# Sequence changes in a minibinder against a bacterial DinB-like domain-containing protein

The starting design was an 87-residue minibinder that lay against a bacterial DinB-like domain-containing protein, mainly through its third helix. All structures and binding effects were computed, and none was measured.

Target: MSQRVDDIVKRFRSLSDEVIAFVESLSDEDWTRVCEWEQWTVGVTARHLGAGHFAIFSMTDMIVRGEELPQLTMDQVNEMSKEDARAHADCTKEEALEYLRTNSARMAEFISALSDDDLDRKSHMPAFGGEFTSEQFMEFIIFENAVQHFNSMKAAVAI

Starting design: GRRRRIADLSEEEFRRFVRELAEAAGLPDEAFEEYVAGLSPKDEFAVDRFLFKVMARASKTISDEEEKKSFLDFLLRYFTYAELPPD

Here is the predicted structure of the unmutated complex.
């Protein structure tokens, strides 16, 4: 495992451990509070992190293997996220934690198996600015967008 | 009620589901059986990969923009609802 890959794995494990611990600590009242940015409950947002963001290794693997990606627009991604949130509004804490724990372990294992060449593999999709590397894709989905959701949940329960 | 999940399909039901999606995406070629070979409804990772591949193929094969958007939106619902296809 290269230093570059090792650094990404360590960042991800640190983030995922923090998210899981935070979700474990939530009360029933916290679970139903609304995240202002997403307009989703804290519970829906936690599920979205676990089932969506922490599962992005399935699409990232397509990039690494040189396979074509779905050519989705940002509007399609945003609408899918809204539909997903609405469809799973009654997700339990236990269900969300199962996603978070299972998929974070899978994601860490996936990242750990990458080479530097894998990180530099390019692909394209309209939703993410056209052209990008697998590393840039993971950076956006896992470390930028997922952190935005995490910060939103923390803000919702602090009120 | 409980929603029926893709993972709960029998092998026969799952194979029919996969065939119907591939046909709808315009994937009728000699490699169809290769696309579906070895897939299990209980392997959530493999199913997600298959759905992404169907979406990627549909992005290239469906030329009408409204039809393409409608089909991609339909496929995205399987990640959202984990339900059987509509009647």
């Amino acid at each position: 495992m290269s230093q570059r890959v090792d650094d990404i794995v360590k960042r991800f494990r640190s983030l995922s451990d923090e998210v899981i611990a935070f979700v474990e600590s939530l009360s029933d009242e916290d679970w139903t509070r609304v995240c202002e940015w997403e307009q989703w409950t804290v519970g829906v947002t936690a599920r979205h992190l676990g089932a969506g963001h922490f599962a992005i290794f399935s699409m990232t693997d397509m990039i690494v293997r040189g396979e074509e990606l779905p050519q989705l627009t940002m509007d399609q991604v945003n609408e899918m996220s809204k539909e997903d949130a609405r469809a799973h509004a009654d997700c339990t804490k236990e269900e969300a934690l199962e996603y978070l724990r299972t998929n974070s372990a899978r994601m860490a294992e996936f990242i750990s198996a990458l080479s530097d060449d894998d990180l530099d593999r390019k692909s394209h999709m309209p939703a993410f600015g056209g052209e990008f590397t697998s590393e840039q894709f993971m950076e956006f989905i896992i470390f930028e967008n997922a952190v935005q959701h995490f910060n939103s949940m923390k803000a919702a329960v602090a009120i | 009620g409980r929603r029926r999940r893709i993972a709960d399909l029998s092998e026969e039901e799952f194979r029919r589901f996969v065939r119907e999606l591939a046909e709808a995406a315009g994937l009728p070629d000699e490699a169809f059986e290769e696309y579906v070979a070895g897939l299990s409804p209980k392997d959530e990772f493999a199913v997600d990969r298959f759905l992404f591949k169907v979406m990627a193929r549909a992005s290239k094969t469906i030329s009408d923009e409204e039809e393409k958007k409608s089909f991609l939106d339909f496929l995205l619902r399987y990640f959202t609802y984990a339900e059987l296809p509509p009647d």

Along binder helix 3, F45 rested on target F57 and S58, and F52 on target S58, M59, M62 and P70. Binder R49, K53 and K60 formed salt bridges with an acidic patch made up of target D61, E67 and E68, while binder S59 hydrogen-bonded to the backbone of target Q71. From helix 4, binder L76 met target L72 and M80, and the following loop reached target E83, D84, A87 and H88. Each mutant was made from and compared with the best design so far, called the reference.

(1) Here R3M and A56G raised predicted binding, and the mutant became the reference. Binder A56 had rested on target E68, L69 and P70, which glycine only grazed, and position 3 made no stable contact in either form. Hydrogen bonds appeared from binder E44 to target Y99 and from the binder K69 backbone to target Q76. Losing a methyl group may have let the binder settle differently, but neither change was tested alone.

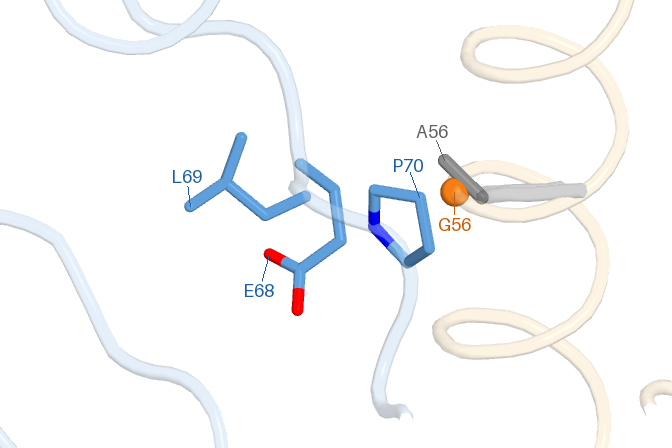
A56G beside target E68, L69 and P70, with the old side chain gray, the new one orange and target residues blue. Each close-up shows one of several predicted models, with close polar atoms joined by dashes; a bond that most other predictions lack is treated as absent in the text.

(2) The S59Q and Y78N mutant was expected to bind more weakly than the reference and was dropped. Glutamine kept the serine's hydrogen bond to the target Q71 backbone, and position 78 had no lasting contact before or after. The binder shifted, however, and its K69 and D73 lost their hydrogen bonds to target Q76, a possible cause of the decline.

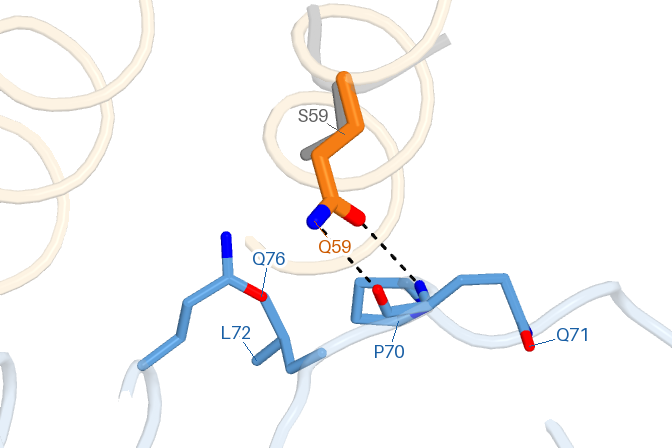
S59Q near target P70, Q71, L72 and Q76, with the old binder laid onto the new pose.

(3) With L76K and A82G in place, predicted binding fell sharply, and the reference stood. Binder L76 had lain against target L72, Q76 and M80, whereas A82 had no regular partner. The mutant could not be placed reliably on the target, plausibly because a charged lysine suited this largely nonpolar patch poorly.

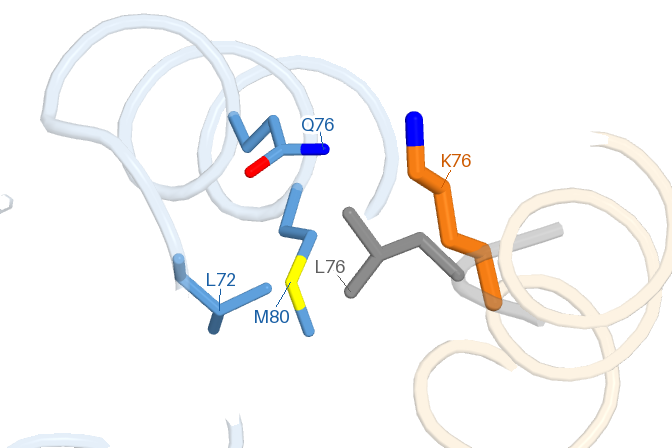
L76K with target L72, Q76 and M80.

(4) Here F45L, L76E and F79P greatly lowered predicted binding and were discarded. Binder F45 had contacted target F57 and S58, and both L76 and F79 had met target M80. No dependable binding mode remained. The lost aromatic ring, another charge at position 76 and a proline liable to distort helix 4 could each have contributed.

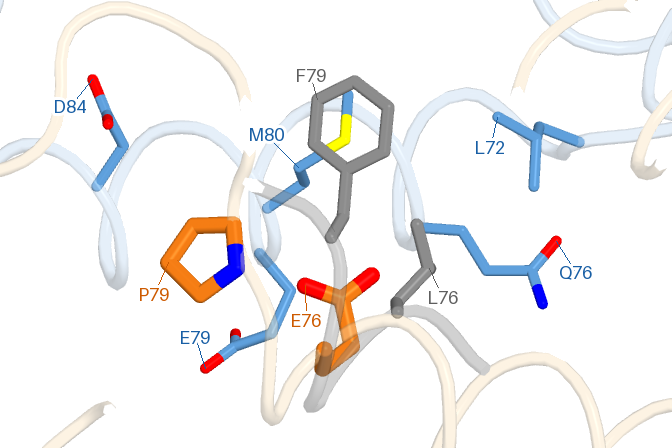
L76E and F79P near target L72, Q76 and M80, with the mutant laid onto the earlier design's pose.

(5) The F79L and T80I mutant was expected to bind far more weakly, so the reference was retained. Binder F79 had leaned on target M80, while binder T80 had no persistent contact in this reference. Both new side chains were nonpolar, but the modelled complex was too uncertain to show what either did.

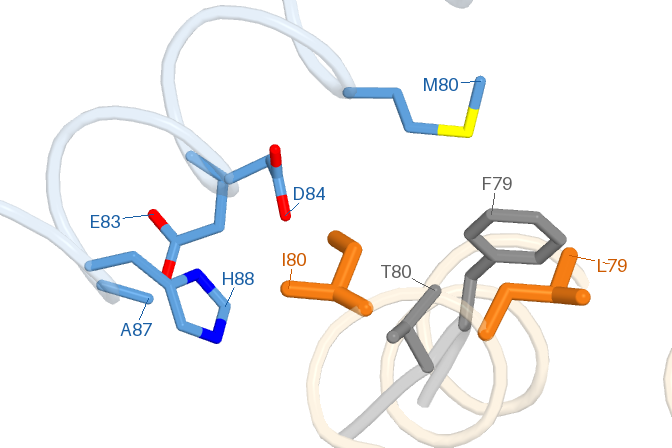
T80I and F79L with target M80, E83, D84, A87 and H88.

(6) With D48S and S59Q in place, predicted binding rose, making this the new reference. Binder D48 had lacked a stable contact, whereas serine sat against target A55. Binder Q59 preserved the hydrogen bond to the target Q71 backbone. The binder moved, bringing its F45 onto target F54 and D61 and its R5 onto target Y99. A small neutral residue may have fitted beside target A55 better than an acid, although D48S was never isolated.

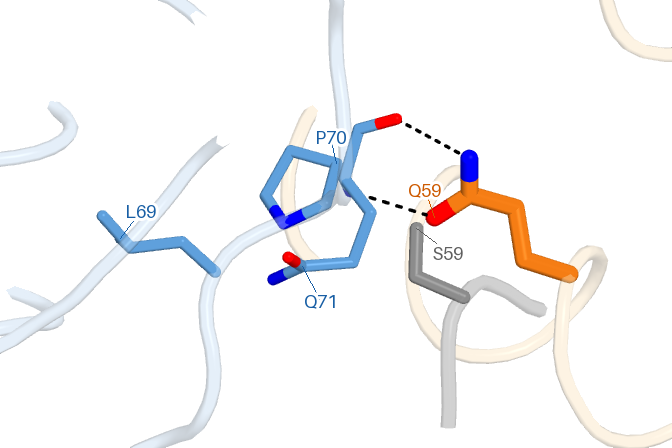
S59Q with target L69, P70 and Q71.

(7) Here Q59R and E83N lowered predicted binding steeply and were not kept. Binder Q59 had bonded to the target Q71 backbone, and binder E83 had no settled contact. The mutant gave no trustworthy pose. The longer, charged arginine may have fitted poorly against this target loop.

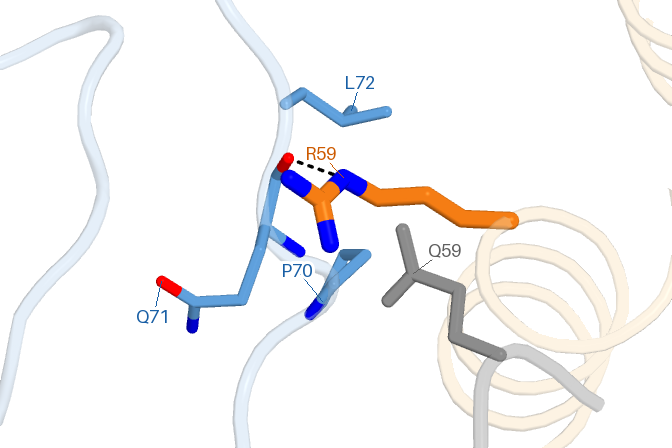
Q59R with target P70, Q71 and L72.

(8) The M3A, F52L and F79I mutant was expected to bind much more weakly and was rejected. Binder L52 kept target M59 and P70 but exchanged target I56 and M80 for S58 and M62. Binder position 79 also lost target M80, and position 3 lost target A87. The smaller side chains probably covered the nonpolar surface less fully, though their separate shares were unresolved.

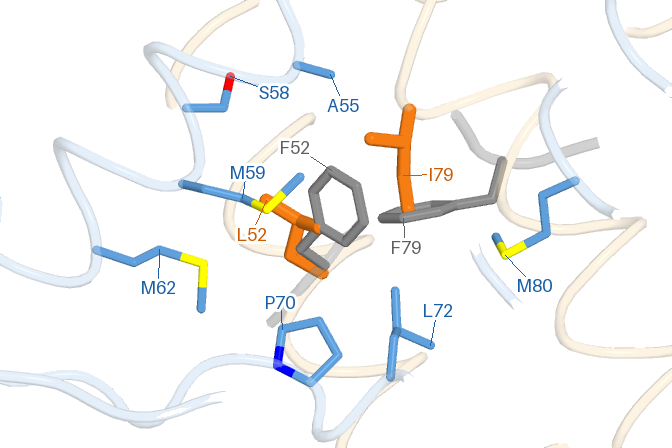
F52L and F79I with target S58, M59, M62, P70 and M80.

(9) With R5H and R49S in place, predicted binding fell, leaving the reference unchanged. Binder R5 had formed a salt bridge with target E98 and a hydrogen bond with target Y99, whereas histidine merely brushed the tyrosine. Binder S49 kept the backbone hydrogen bond to target S58 but lost the arginine's salt bridge to target D61 and its contact with target M62 and R65. The missing charge pairs were a likely cause.

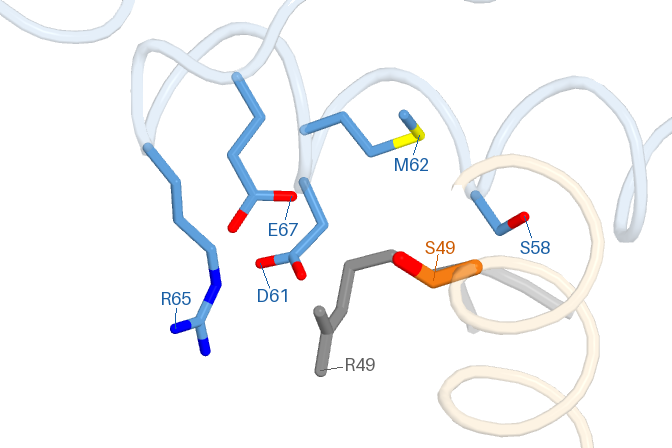
R49S with target S58, D61, M62, R65 and E67.

(10) Here F52Y and R77N strongly lowered predicted binding and were set aside. Like leucine before it, binder Y52 gave up target I56 and M80 for S58 and M62. Binder R77 had only skimmed target E83, and asparagine found no partner. The tyrosine hydroxyl may have been hard to accommodate among nonpolar residues, but an effect of R77N was not excluded.

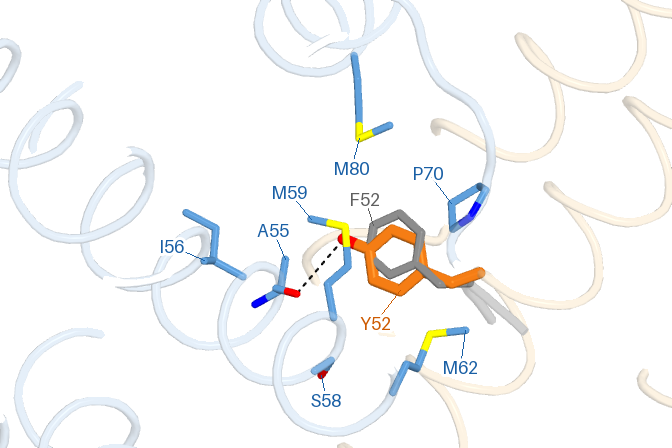
F52Y with target I56, S58, M59, M62, P70 and M80.

(11) The F45L, Q59S and E83D mutant was expected to bind more weakly and was not adopted. In a shifted pose, binder L45 retained target F57, S58 and D61 but no longer reached target F54, R106 or F110, suggesting that the broad ring had spanned this surface better. Binder S59 lacked the hydrogen bond to target Q71, and position 83 stayed out of stable contact.

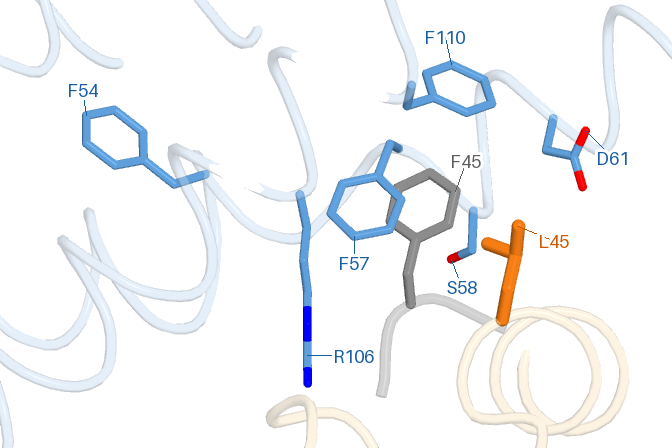
F45L with target F54, F57, S58, D61, R106 and F110.

(12) With F45L and Q59S in place, predicted binding fell sharply, and the reference held. The binder again shifted, its L45 covered the same reduced patch, and its S59 only grazed target L72. This mutant differed from the preceding one only in lacking E83D, and the contacts did not explain why it fared worse.

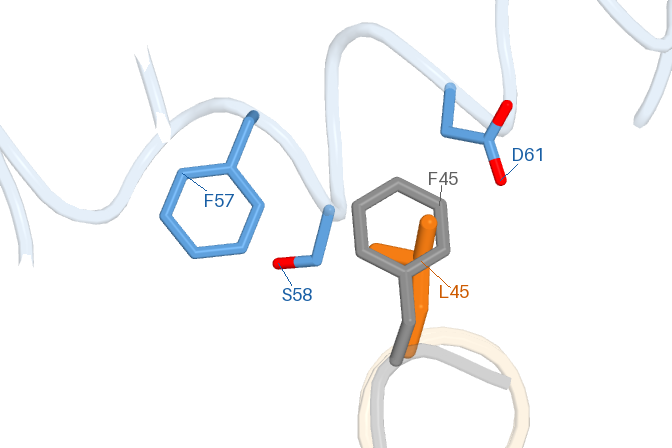
F45L near target F57, S58 and D61, with the old binder laid onto the new pose.

(13) Here R49L and E83D greatly lowered predicted binding and were discarded. No reliable placement emerged. Leucine could not reproduce the salt bridge from binder R49 to target D61, while binder E83 had no stable contact to lose. Together with the R49S mutant, this suggested a preference for positive charge at position 49.

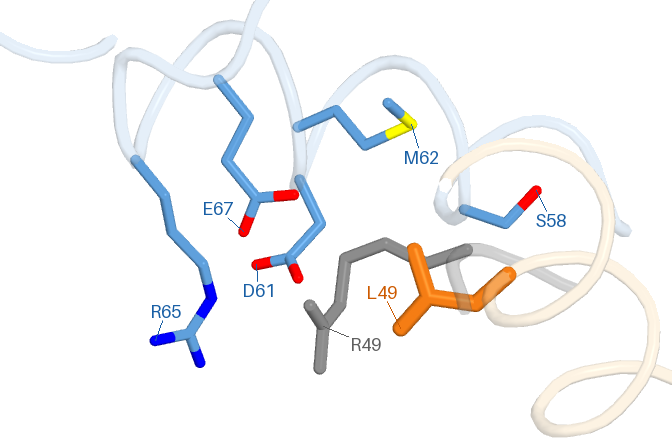
R49L with target S58, D61, M62, R65 and E67.

(14) The R49K, G56A and T61A mutant was expected to bind more tightly and became the reference. Binder K49 kept the backbone hydrogen bond to target S58 and the salt bridge to target D61, and added a bridge to target E67, despite remaining near the positive target R65. The restored binder A56 rested on target P70, which glycine had scarcely reached, and position 61 remained without a partner. The added charge pair and closer packing may both have helped.

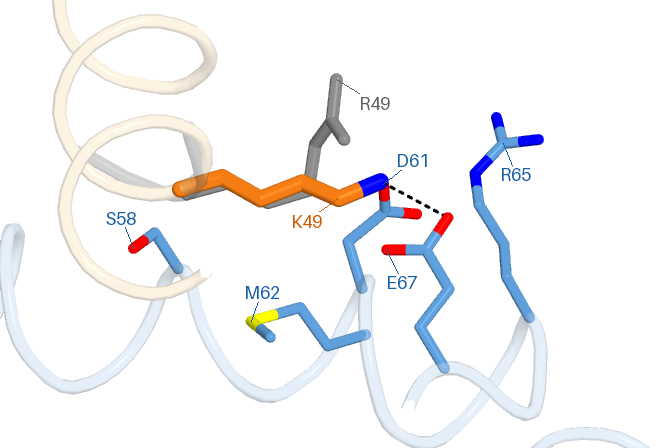
R49K with target S58, D61, M62, R65 and E67.

(15) With E11Q, F79L and Y81E in place, predicted binding fell, and the changes were dropped. Binder Y81 had lain against target D84, whereas glutamate met target A87 and approached target E83, where repulsion was likely. Binder L79 gained a contact with target M80 that F79 lacked in this reference. Position 11 engaged the target in neither form.

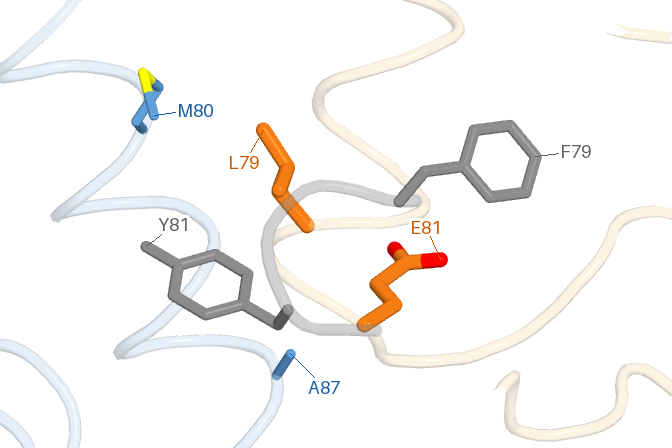
Y81E and F79L near target M80 and A87, with the old binder laid onto the new pose.

(16) Here F52I, A56I and Q59N lowered predicted binding steeply, so the reference remained. Binder I52 held target M62 and P70 but lost target I56 and M59. The shorter binder N59 lost contact with target P70 and Q71, including the hydrogen bond. Binder I56 added contacts with target E68 and L69, which apparently did not offset these losses.

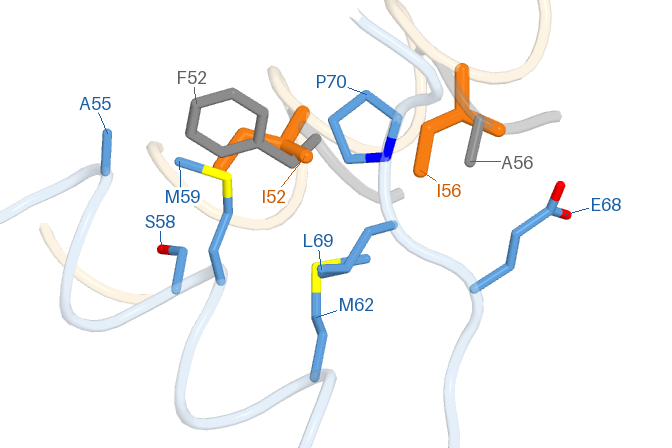
F52I and A56I with target M59, M62, E68, L69 and P70.

(17) The V54A and T80I mutant was expected to bind far more weakly and was rejected. Binder position 80 moved from target M80 to target H88, and binder F45 lost target F54 and F110. Position 54 had no stable target contact, though alanine might have loosened the binder's own packing. Both mutants containing T80I fared very poorly, but each carried another change.

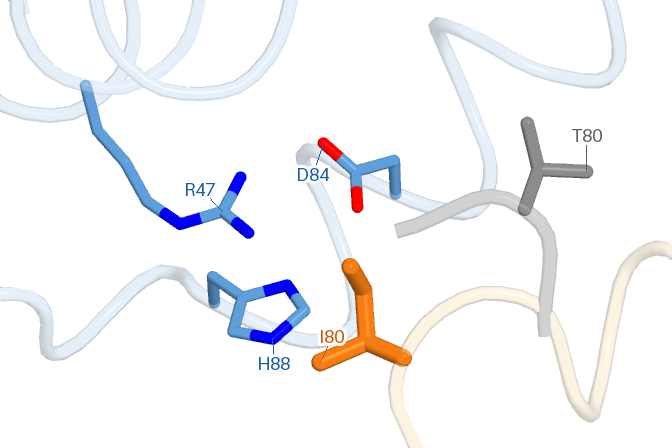
T80I near target R47, D84 and H88, with the old binder laid onto the new pose.

Mutant 14 was the best design overall, with a confidently modelled interface and far better predicted binding than the start. It carried R3M, D48S, R49K, S59Q and T61A, with position 56 returned to alanine.

Final design: GRMRRIADLSEEEFRRFVRELAEAAGLPDEAFEEYVAGLSPKDEFAVSKFLFKVMARAQKAISDEEEKKSFLDFLLRYFTYAELPPD

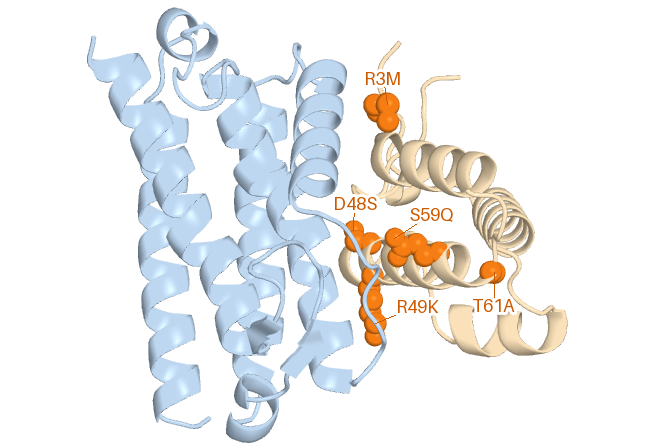
The final complex, with the target pale blue, the binder pale orange and side chains that differ from the start as orange spheres.

The predictions favored an interface built around binder helix 3, although the grouped changes left each positional preference an inference. Phenylalanine suited position 45, spanning target F54, F57 and F110, and position 52, against target I56, M59, M62 and P70. Position 49 favored a positive side chain, with lysine reaching both target D61 and E67. Small residues suited positions 48 (serine) and 56 (alanine or glycine), and glutamine at 59 maintained the hydrogen bond to the target Q71 backbone. Beyond that helix, the favored design kept L76 and T80 against target M80, and Y81 against target D84.

The predictions argued against replacing either phenylalanine with an aliphatic residue, adding a hydroxyl at binder position 52, or removing the positive charge at 49. They also disfavored mutants with arginine or asparagine at 59, a charge at 76, a replacement for F79, isoleucine at 80, or an acid at 81 beside target E83.